# Editing a minibinder against a Devosia receiver domain

How does a small helical protein grip a surface that offers an exposed tyrosine, a few greasy side chains and a rim of polar groups? It has to cover the nonpolar parts without leaving the polar ones short of partners. That is the problem posed by this site on a response regulator receiver domain-containing protein from Devosia.

Target sequence: MTCITVLVVEDEPLMRMTIVDALEDANFEVHEAEHATSALATLYGNIEIECLVTDVDLGDGMDGLRLASSVHGKWPTMGIIVVSGKDRVMPADVPDAKFFKKPYKPAEIAGMIRELVVARRKHLVRTAAG

Starting binder, 75 residues: HLTREELEELKEELREEGYSEDQITVVIMFVRDMDENGDGEEGLFSAQDVRQLARKLRENPDLYDSVARRLEAAQ

A model of the two together, with the target as the first chain:
Amino acid sequence: MTCITVLVVEDEPLMRMTIVDALEDANFEVHEAEHATSALATLYGNIEIECLVTDVDLGDGMDGLRLASSVHGKWPTMGIIVVSGKDRVMPADVPDAKFFKKPYKPAEIAGMIRELVVARRKHLVRTAAG
Amino acid sequence: HLTREELEELKEELREEGYSEDQITVVIMFVRDMDENGDGEEGLFSAQDVRQLARKLRENPDLYDSVARRLEAAQ
């Protein structure tokens, strides 16, 4: 399995550092953003990113559910994981999105990223071969 | 959700903050490209979203260049 590149979107610095450090320790390449708009720009500029992990609550501006929907619309094969400490809310227009309620174990997020990216890569190979 | 008047006010604000015309153009092109692919009537970005985007691109020149190049290719 070639290296997996992921984007983590979390506005709280300590929480962002915690998940980023854990994913790097699991041998992912990790980009990070604190706002949804920064996340969109980062995805646009870095085509190697294969999975988005976003908190629902991103403070001011666009929230993580709106971000997930926008990402799915622009990049339909992107893996999407949504994380929340509060009410369970799912992006209705992203059927393959995965949800984790805080607190979660970093290993669970890492495992889900691998699962989504494996599925994505298989899909991309299949459509390229057809 | 930005009106045409709000968008023009926002461009002027960015000029006053020292953004170049090229930077403002890239920001506006990005917003339009993301809105077009969303296929909705509702605009994706608020004025605050656009300000955050502009700051991110100004603070990250390599990202700015990559985004600008990809927007140009998409047009």
């Amino acid at each position: 399995m070639t290296c997996i590149t992921v984007l983590v979107v979390e506005d709280e610095p300590l929480m962002r550092m915690t998940i980023v450090d854990a994913l790097e320790d699991a041998n992912f390449e990790v980009h990070e953003a604190e706002h949804a708009t920064s996340a969109l720009a980062t995805l646009y500029g870095n085509i190697e990113i294969e999975c988005l992990v976003t908190d629902v609550d991103l403070g001011d501006g666009m929230d993580g559910l709106r971000l997930a929907s926008s990402v799915h619309g622009k990049w339909p094969t992107m893996g999407i994981i949504v994380v929340s400490g509060k009410d369970r809310v799912m992006p209705a227009d992203v059927p393959d999105a995965k949800f984790f309620k805080k607190p979660y174990k970093p290993a669970e997020i890492a495992g889900m990223i691998r699962e989504l990216v494996v599925a994505r890569r298989k899909h991309l190979v299949r459509t390229a071969a057809g | 959700h930005l009106t045409r008047e709000e968008l023009e006010e926002l461009k002027e604000e960015l000029r006053e903050e020292g953004y170049s015309e090229d930077q403002i153009t890239v920001v506006i092109m990005f917003v339009r490209d993301m809105d077009e692919n969303g296929d909705g009537e509702e605009g994706l970005f608020s004025a605050q979203d656009v300000r955050q985007l502009a700051r991110k691109l100004r603070e990250n020149p390599d990202l700015y260049d990559s985004v600008a190049r990809r927007l140009e290719a998409a047009q």

All structures and outcomes here are computed, and none has been checked by experiment. Each step edits the best design so far and is compared with it.

## Step 1: leucine 57 to isoleucine, leucine 71 to phenylalanine

Problem: Binder Leu57 grazes target Ala41, and binder Leu71 rests against target Tyr44. What happens when both change shape?

Solution: The pair is predicted to destabilize the complex severely and is dropped. No reliable pose emerges, so neither edit can be singled out.

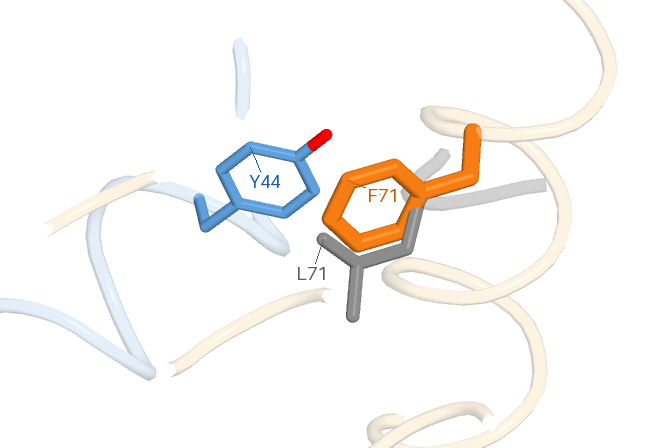
Leucine 71 to phenylalanine beside target Tyr44, with the old side chain gray, the new one orange and the target blue. Throughout, dashed lines are the polar contacts of just the one model drawn; only those that persist from model to model count as bonds in the text.

## Step 2: leucine 7 to phenylalanine

Problem: Leu7, in the binder's first helix, has no lasting target contact. Does a ring here matter?

Solution: Predicted affinity is lower, so leucine stays. Phe7 also misses the target, while binder Gln48 gains a hydrogen bond to target Asp60. These contacts do not explain the loss.

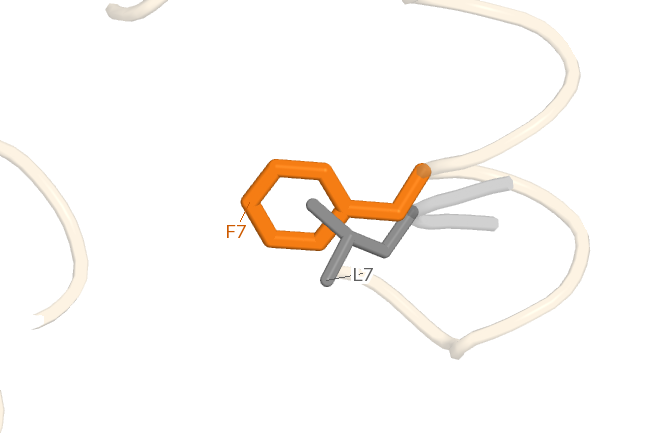
Leucine 7 to phenylalanine, with no target residue near enough to draw.

## Step 3: asparagine 37 to phenylalanine

Problem: Asn37, in a binder loop, leans on target Lys74. How does an aromatic replacement fare?

Solution: The edit is predicted to be neutral and is not kept. Phe37 touches target Gly73 as well as Lys74, apparently to little effect.

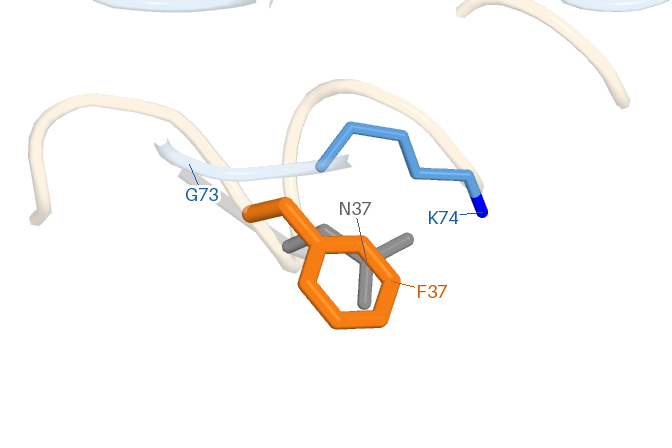
Asparagine 37 to phenylalanine near target Gly73 and Lys74.

## Step 4: aspartate 33 to asparagine, glutamine 52 to tyrosine, leucine 53 to valine

Problem: Binder Asp33 hydrogen-bonds to target Tyr44 and forms a salt bridge with Lys74. Binder Gln52 touches target His35 and hydrogen-bonds to Thr37, while binder Leu53 brushes target Thr37 and Ala41. What do the three edits do together?

Solution: The variant comes out far behind in the prediction and is discarded. Its placement is uncertain. Losing the charge at 33 could contribute, but so could either other edit.

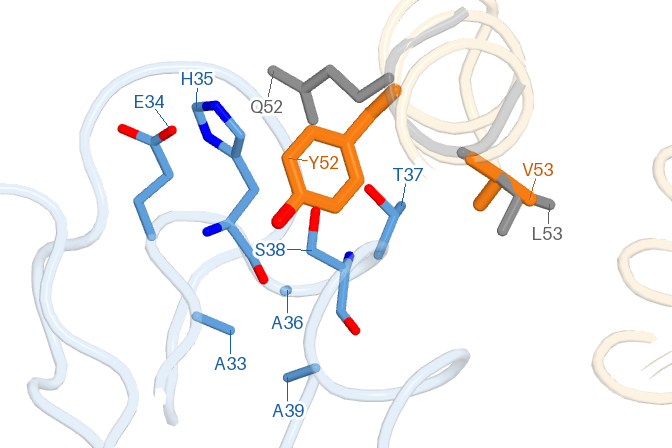
Glutamine 52 to tyrosine and leucine 53 to valine, overlaid on the earlier pose near target His35, Thr37 and Ser38.

## Step 5: valine 67 to leucine, arginine 70 to tryptophan

Problem: In binder helix 4, Val67 and Arg70 both contact target Tyr44. Arg70 also touches target Ile47 and hydrogen-bonds to the Gly45 backbone. How does more bulk sit here?

Solution: It is computed to be highly unfavorable, and neither edit survives. Crowding around Tyr44 is plausible, though there is no dependable pose to confirm it.

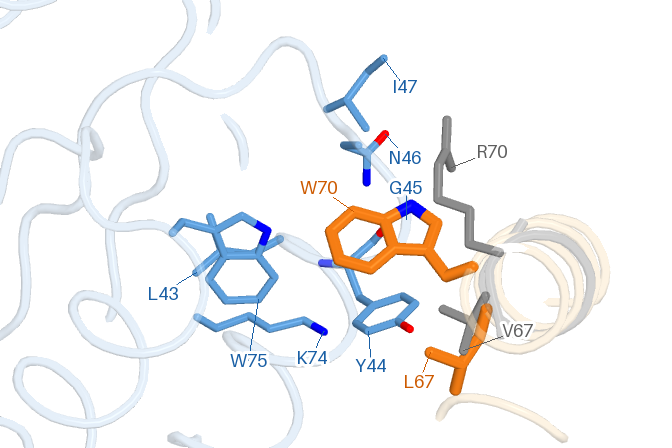
Valine 67 to leucine and arginine 70 to tryptophan, overlaid on the earlier pose near target Tyr44, Gly45 and Ile47.

## Step 6: glycine 43 to tyrosine, leucine 57 to valine

Problem: Gly43, in a binder loop, makes a backbone hydrogen bond to target Arg66, and binder Leu57 skims target Ala41. What follows from enlarging one and shrinking the other?

Solution: Predicted affinity is much lower, and the starting design stands. The binder finds no convincing placement. As in step 1, Leu57 gives way to a beta-branched residue, which suits helices less well, but neither step isolates that edit.

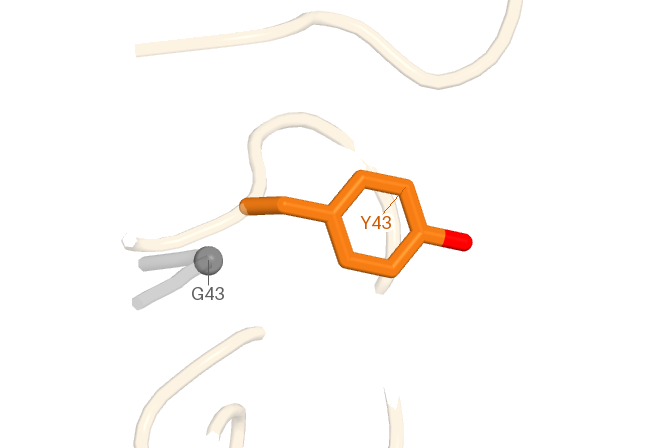
Glycine 43 to tyrosine, with no target residue within drawing range.

## Step 7: aspartate 33 to glutamate, asparagine 37 to phenylalanine, serine 66 to arginine

Problem: Binder Asp33 engages target Tyr44 and Lys74, and binder Asn37 touches that lysine too. Binder Ser66 hydrogen-bonds to the target's Gly45 backbone. What do larger side chains bring?

Solution: The trio is predicted to stabilize the complex and becomes the best design so far. Glu33 keeps the salt bridge and Tyr44 packing but loses the hydrogen bond. Binder Arg66 preserves the Gly45 bond, Phe37 has no persistent contact, and binder Met34 leaves target Leu40. Since Phe37 alone was neutral, the gain may come from 33 or 66, though the contacts do not explain it.

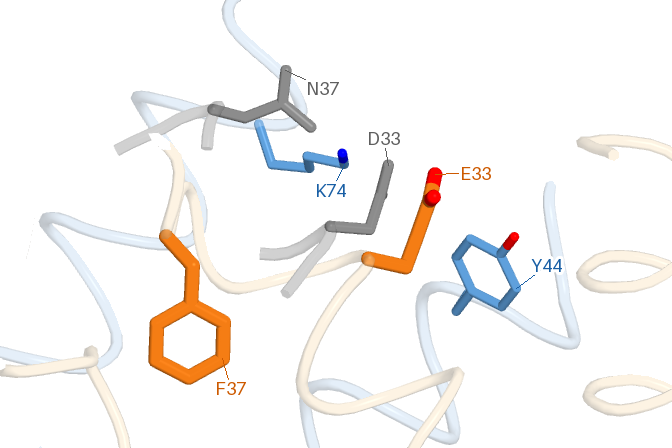
Aspartate 33 to glutamate and asparagine 37 to phenylalanine, with target Tyr44 and Lys74.

## Step 8: aspartate 49 to glutamate

Problem: Asp49, in binder helix 3, touches target Thr37 and hydrogen-bonds to both it and the Met62 backbone. Does an extra methylene count?

Solution: Predicted affinity is essentially unchanged, so aspartate remains. Glu49 gives up the Thr37 bond, keeps the Met62 bond and reaches target Gly61, seemingly an even trade.

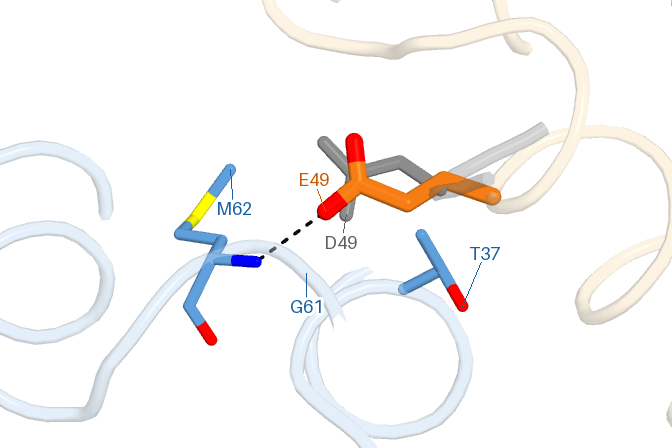
Aspartate 49 to glutamate beside target Thr37, Gly61 and Met62.

## Step 9: glutamine 52 to proline, leucine 63 to phenylalanine

Problem: Binder Gln52 lies against target His35, and binder Leu63 covers target Ala41 and Thr42. How do two rings behave here?

Solution: They are predicted to be strongly deleterious and are rejected. No trustworthy pose results. Proline may disrupt helix 3, or phenylalanine may not fit.

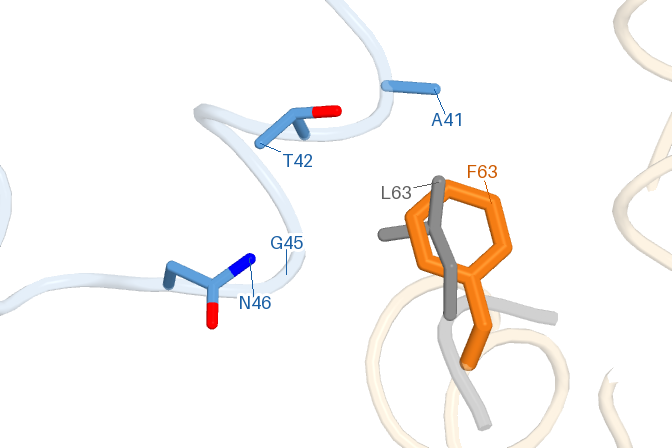
Leucine 63 to phenylalanine near target Ala41, Thr42, Gly45 and Asn46.

## Step 10: glycine 43 to serine, arginine 70 to lysine

Problem: Binder Gly43 now only grazes target Arg66. Binder Arg70 lies on target Tyr44 and hydrogen-bonds to its backbone. Do conservative swaps register?

Solution: The pair comes out level in the prediction and is not adopted. Ser43 and Lys70 reproduce the old contacts, suggesting that either long, basic side chain can serve at 70.

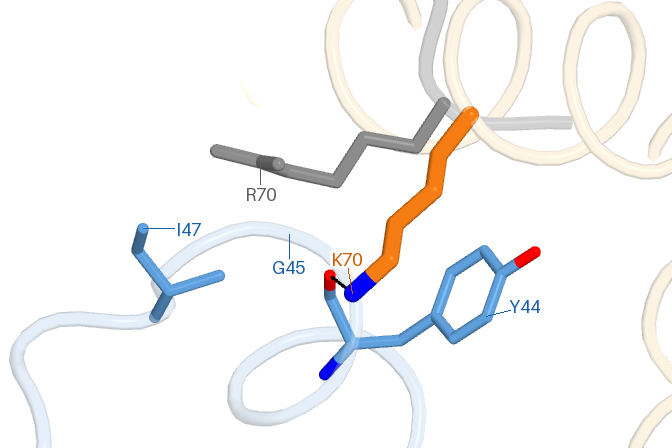
Arginine 70 to lysine beside target Tyr44, Gly45 and Ile47.

## Step 11: glutamate 33 to alanine, phenylalanine 45 to methionine

Problem: Binder Glu33 contacts target Tyr44 and pairs with Lys74. Phe45, in a binder loop, spans target Thr37, Leu40 and Met62. What is the effect of trimming both?

Solution: The edits are computed to be unfavorable and are set aside. Ala33 loses its contacts, and Met45 retains only Thr37. Either loss could be responsible, and small gains elsewhere apparently do not compensate.

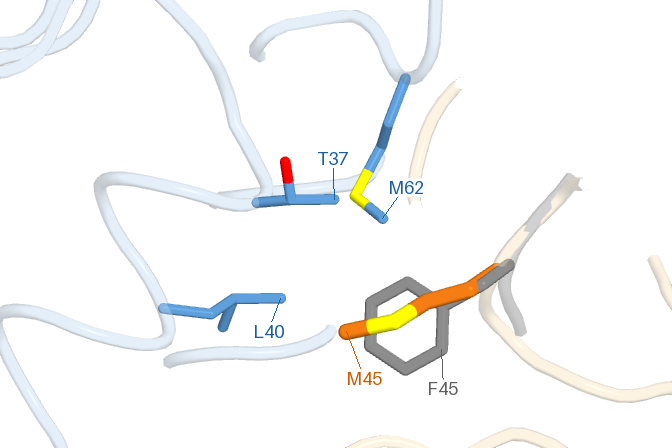
Phenylalanine 45 to methionine with target Thr37, Leu40 and Met62.

## Step 12: phenylalanine 30 to methionine, methionine 34 to phenylalanine

Problem: In binder helix 2, Phe30 touches target Leu40, Ala41 and Tyr44, while Met34 touches Tyr44 and Lys74. What if they trade places?

Solution: The swap comes out ahead in the prediction and is carried forward. Met30 keeps Ala41 and Tyr44, and Phe34 meets target Leu40, Lys74 and Trp75. Binder Gln52 also gains a hydrogen bond to target His35. The ring may fit better one turn along, with flexible methionine adapting beside it, but the credit belongs to the pair.

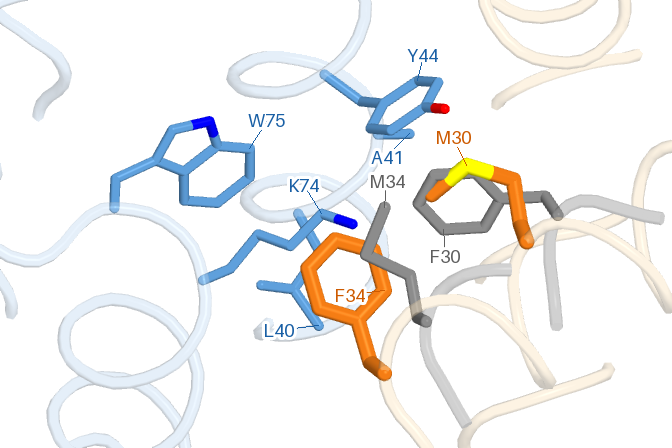
Phenylalanine 30 to methionine and methionine 34 to phenylalanine, with target Leu40, Ala41, Tyr44, Lys74 and Trp75.

## Step 13: lysine 56 to phenylalanine

Problem: Lys56, in binder helix 3, rests on target Ser38. How does a ring compare with a charged chain?

Solution: The edit is predicted to be beneficial and joins the best design so far. Phe56 covers target Ser38 and Ala41, and binder Leu63 reaches target Gly45, although binder Gln48 and Asp49 shed some contacts. These small target side chains probably leave room for a ring to bury more surface.

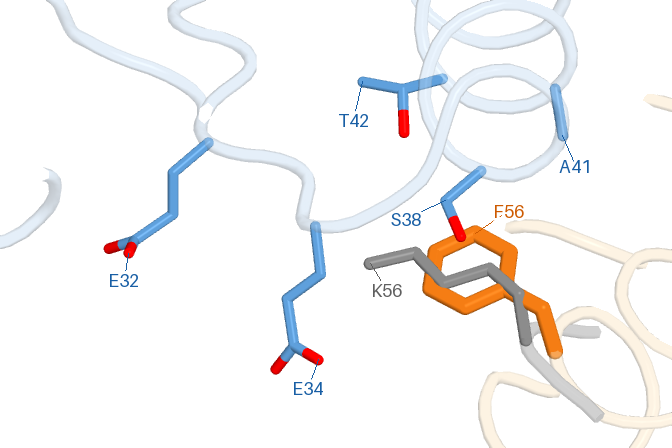
Lysine 56 to phenylalanine near target Ser38, Ala41 and Thr42.

## Step 14: arginine 69 to alanine

Problem: Arg69, in binder helix 4, has no regular target partner. Does its charge matter?

Solution: The edit is computed to be neutral, and arginine is retained. Ala69 makes no steady contact either, consistent with a position outside the interface.

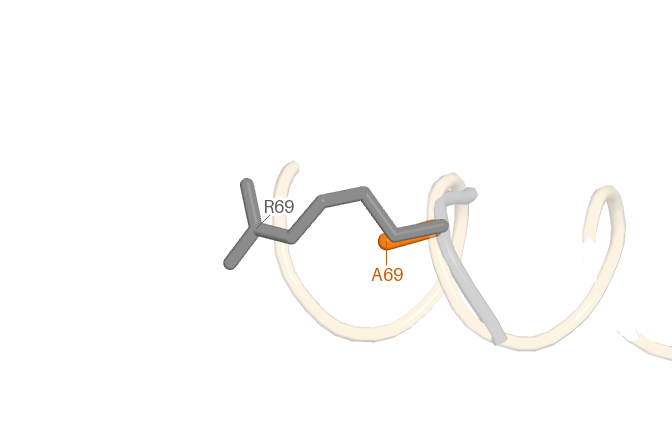
Arginine 69 to alanine, with no target residue close enough to show.

## Step 15: phenylalanine 45 to leucine, arginine 69 to alanine

Problem: Binder Phe45 sits on target Thr37, Leu40 and Met62, while binder Arg69 stays clear of the target. How do smaller residues perform?

Solution: The variant falls behind in the prediction and is dropped. Leu45 only skims Thr37 and Met62, and binder Met30 and Phe34 lose contacts too. Ala69 alone was neutral, so the likely cause is leucine covering less than the ring did.

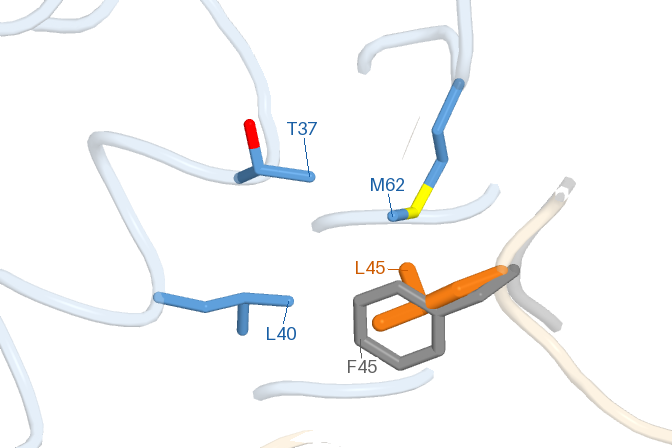
Phenylalanine 45 to leucine with target Thr37, Leu40 and Met62.

## Step 16: glutamate 33 to tyrosine, arginine 66 to histidine

Problem: Binder Glu33 touches target Tyr44 and forms the salt bridge to Lys74. Binder Arg66 hydrogen-bonds to target Asn46 and the Gly45 backbone. What happens with aromatic replacements?

Solution: They are predicted to destabilize the complex and are not kept. Tyr33 touches Tyr44 and Lys74, trading the salt bridge for a backbone hydrogen bond. His66 touches Gly45 but loses both hydrogen bonds. Either polar loss could explain the result.

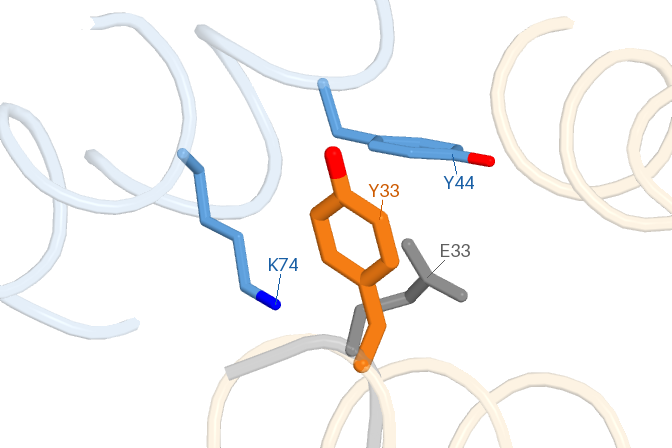
Glutamate 33 to tyrosine beside target Tyr44 and Lys74.

## What this target wants

The best design overall combines steps 7, 12 and 13. It comes out far ahead of the start in the prediction, with a confidently modelled interface.

Final binder: HLTREELEELKEELREEGYSEDQITVVIMMVREFDEFGDGEEGLFSAQDVRQLARFLRENPDLYDRVARRLEAAQ

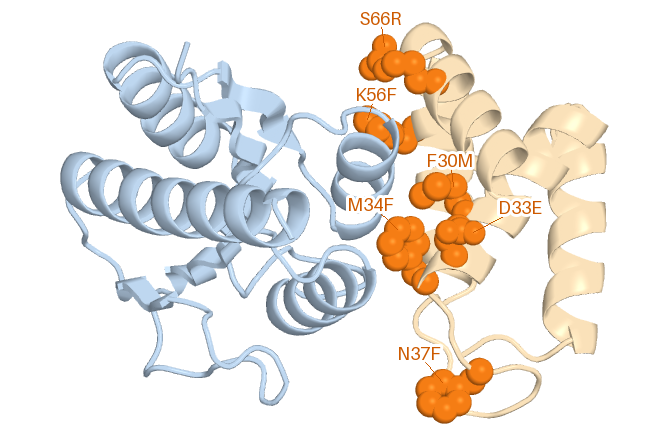
The whole final complex, with the target pale blue, the binder pale orange and side chains that differ from the start as orange spheres.

The predictions favor surrounding target Tyr44 with binder Met30, Glu33, Val67, Leu71 and a long, basic residue at 70. They favor binder phenylalanines at 45, over target Thr37, Leu40 and Met62; at 56, over Ser38 and Ala41; and at 34, paired with Met30, against Leu40, Lys74 and Trp75. Binder Leu63 adds nonpolar cover on target Ala41 and Thr42.

For polar contacts, the favored design has an acid at binder position 33 facing target Lys74, an acid at 49 by the Met62 backbone, and arginine at 66 reaching Gly45 and Asn46.

The predictions argue against smaller side chains at binder position 45 and a ring at 7. They also suggest caution about removing the charge at 33, adding bulk at 63, 67, 70 or 71, and replacing Gln52 or Leu57, although those edits were only tested in combinations.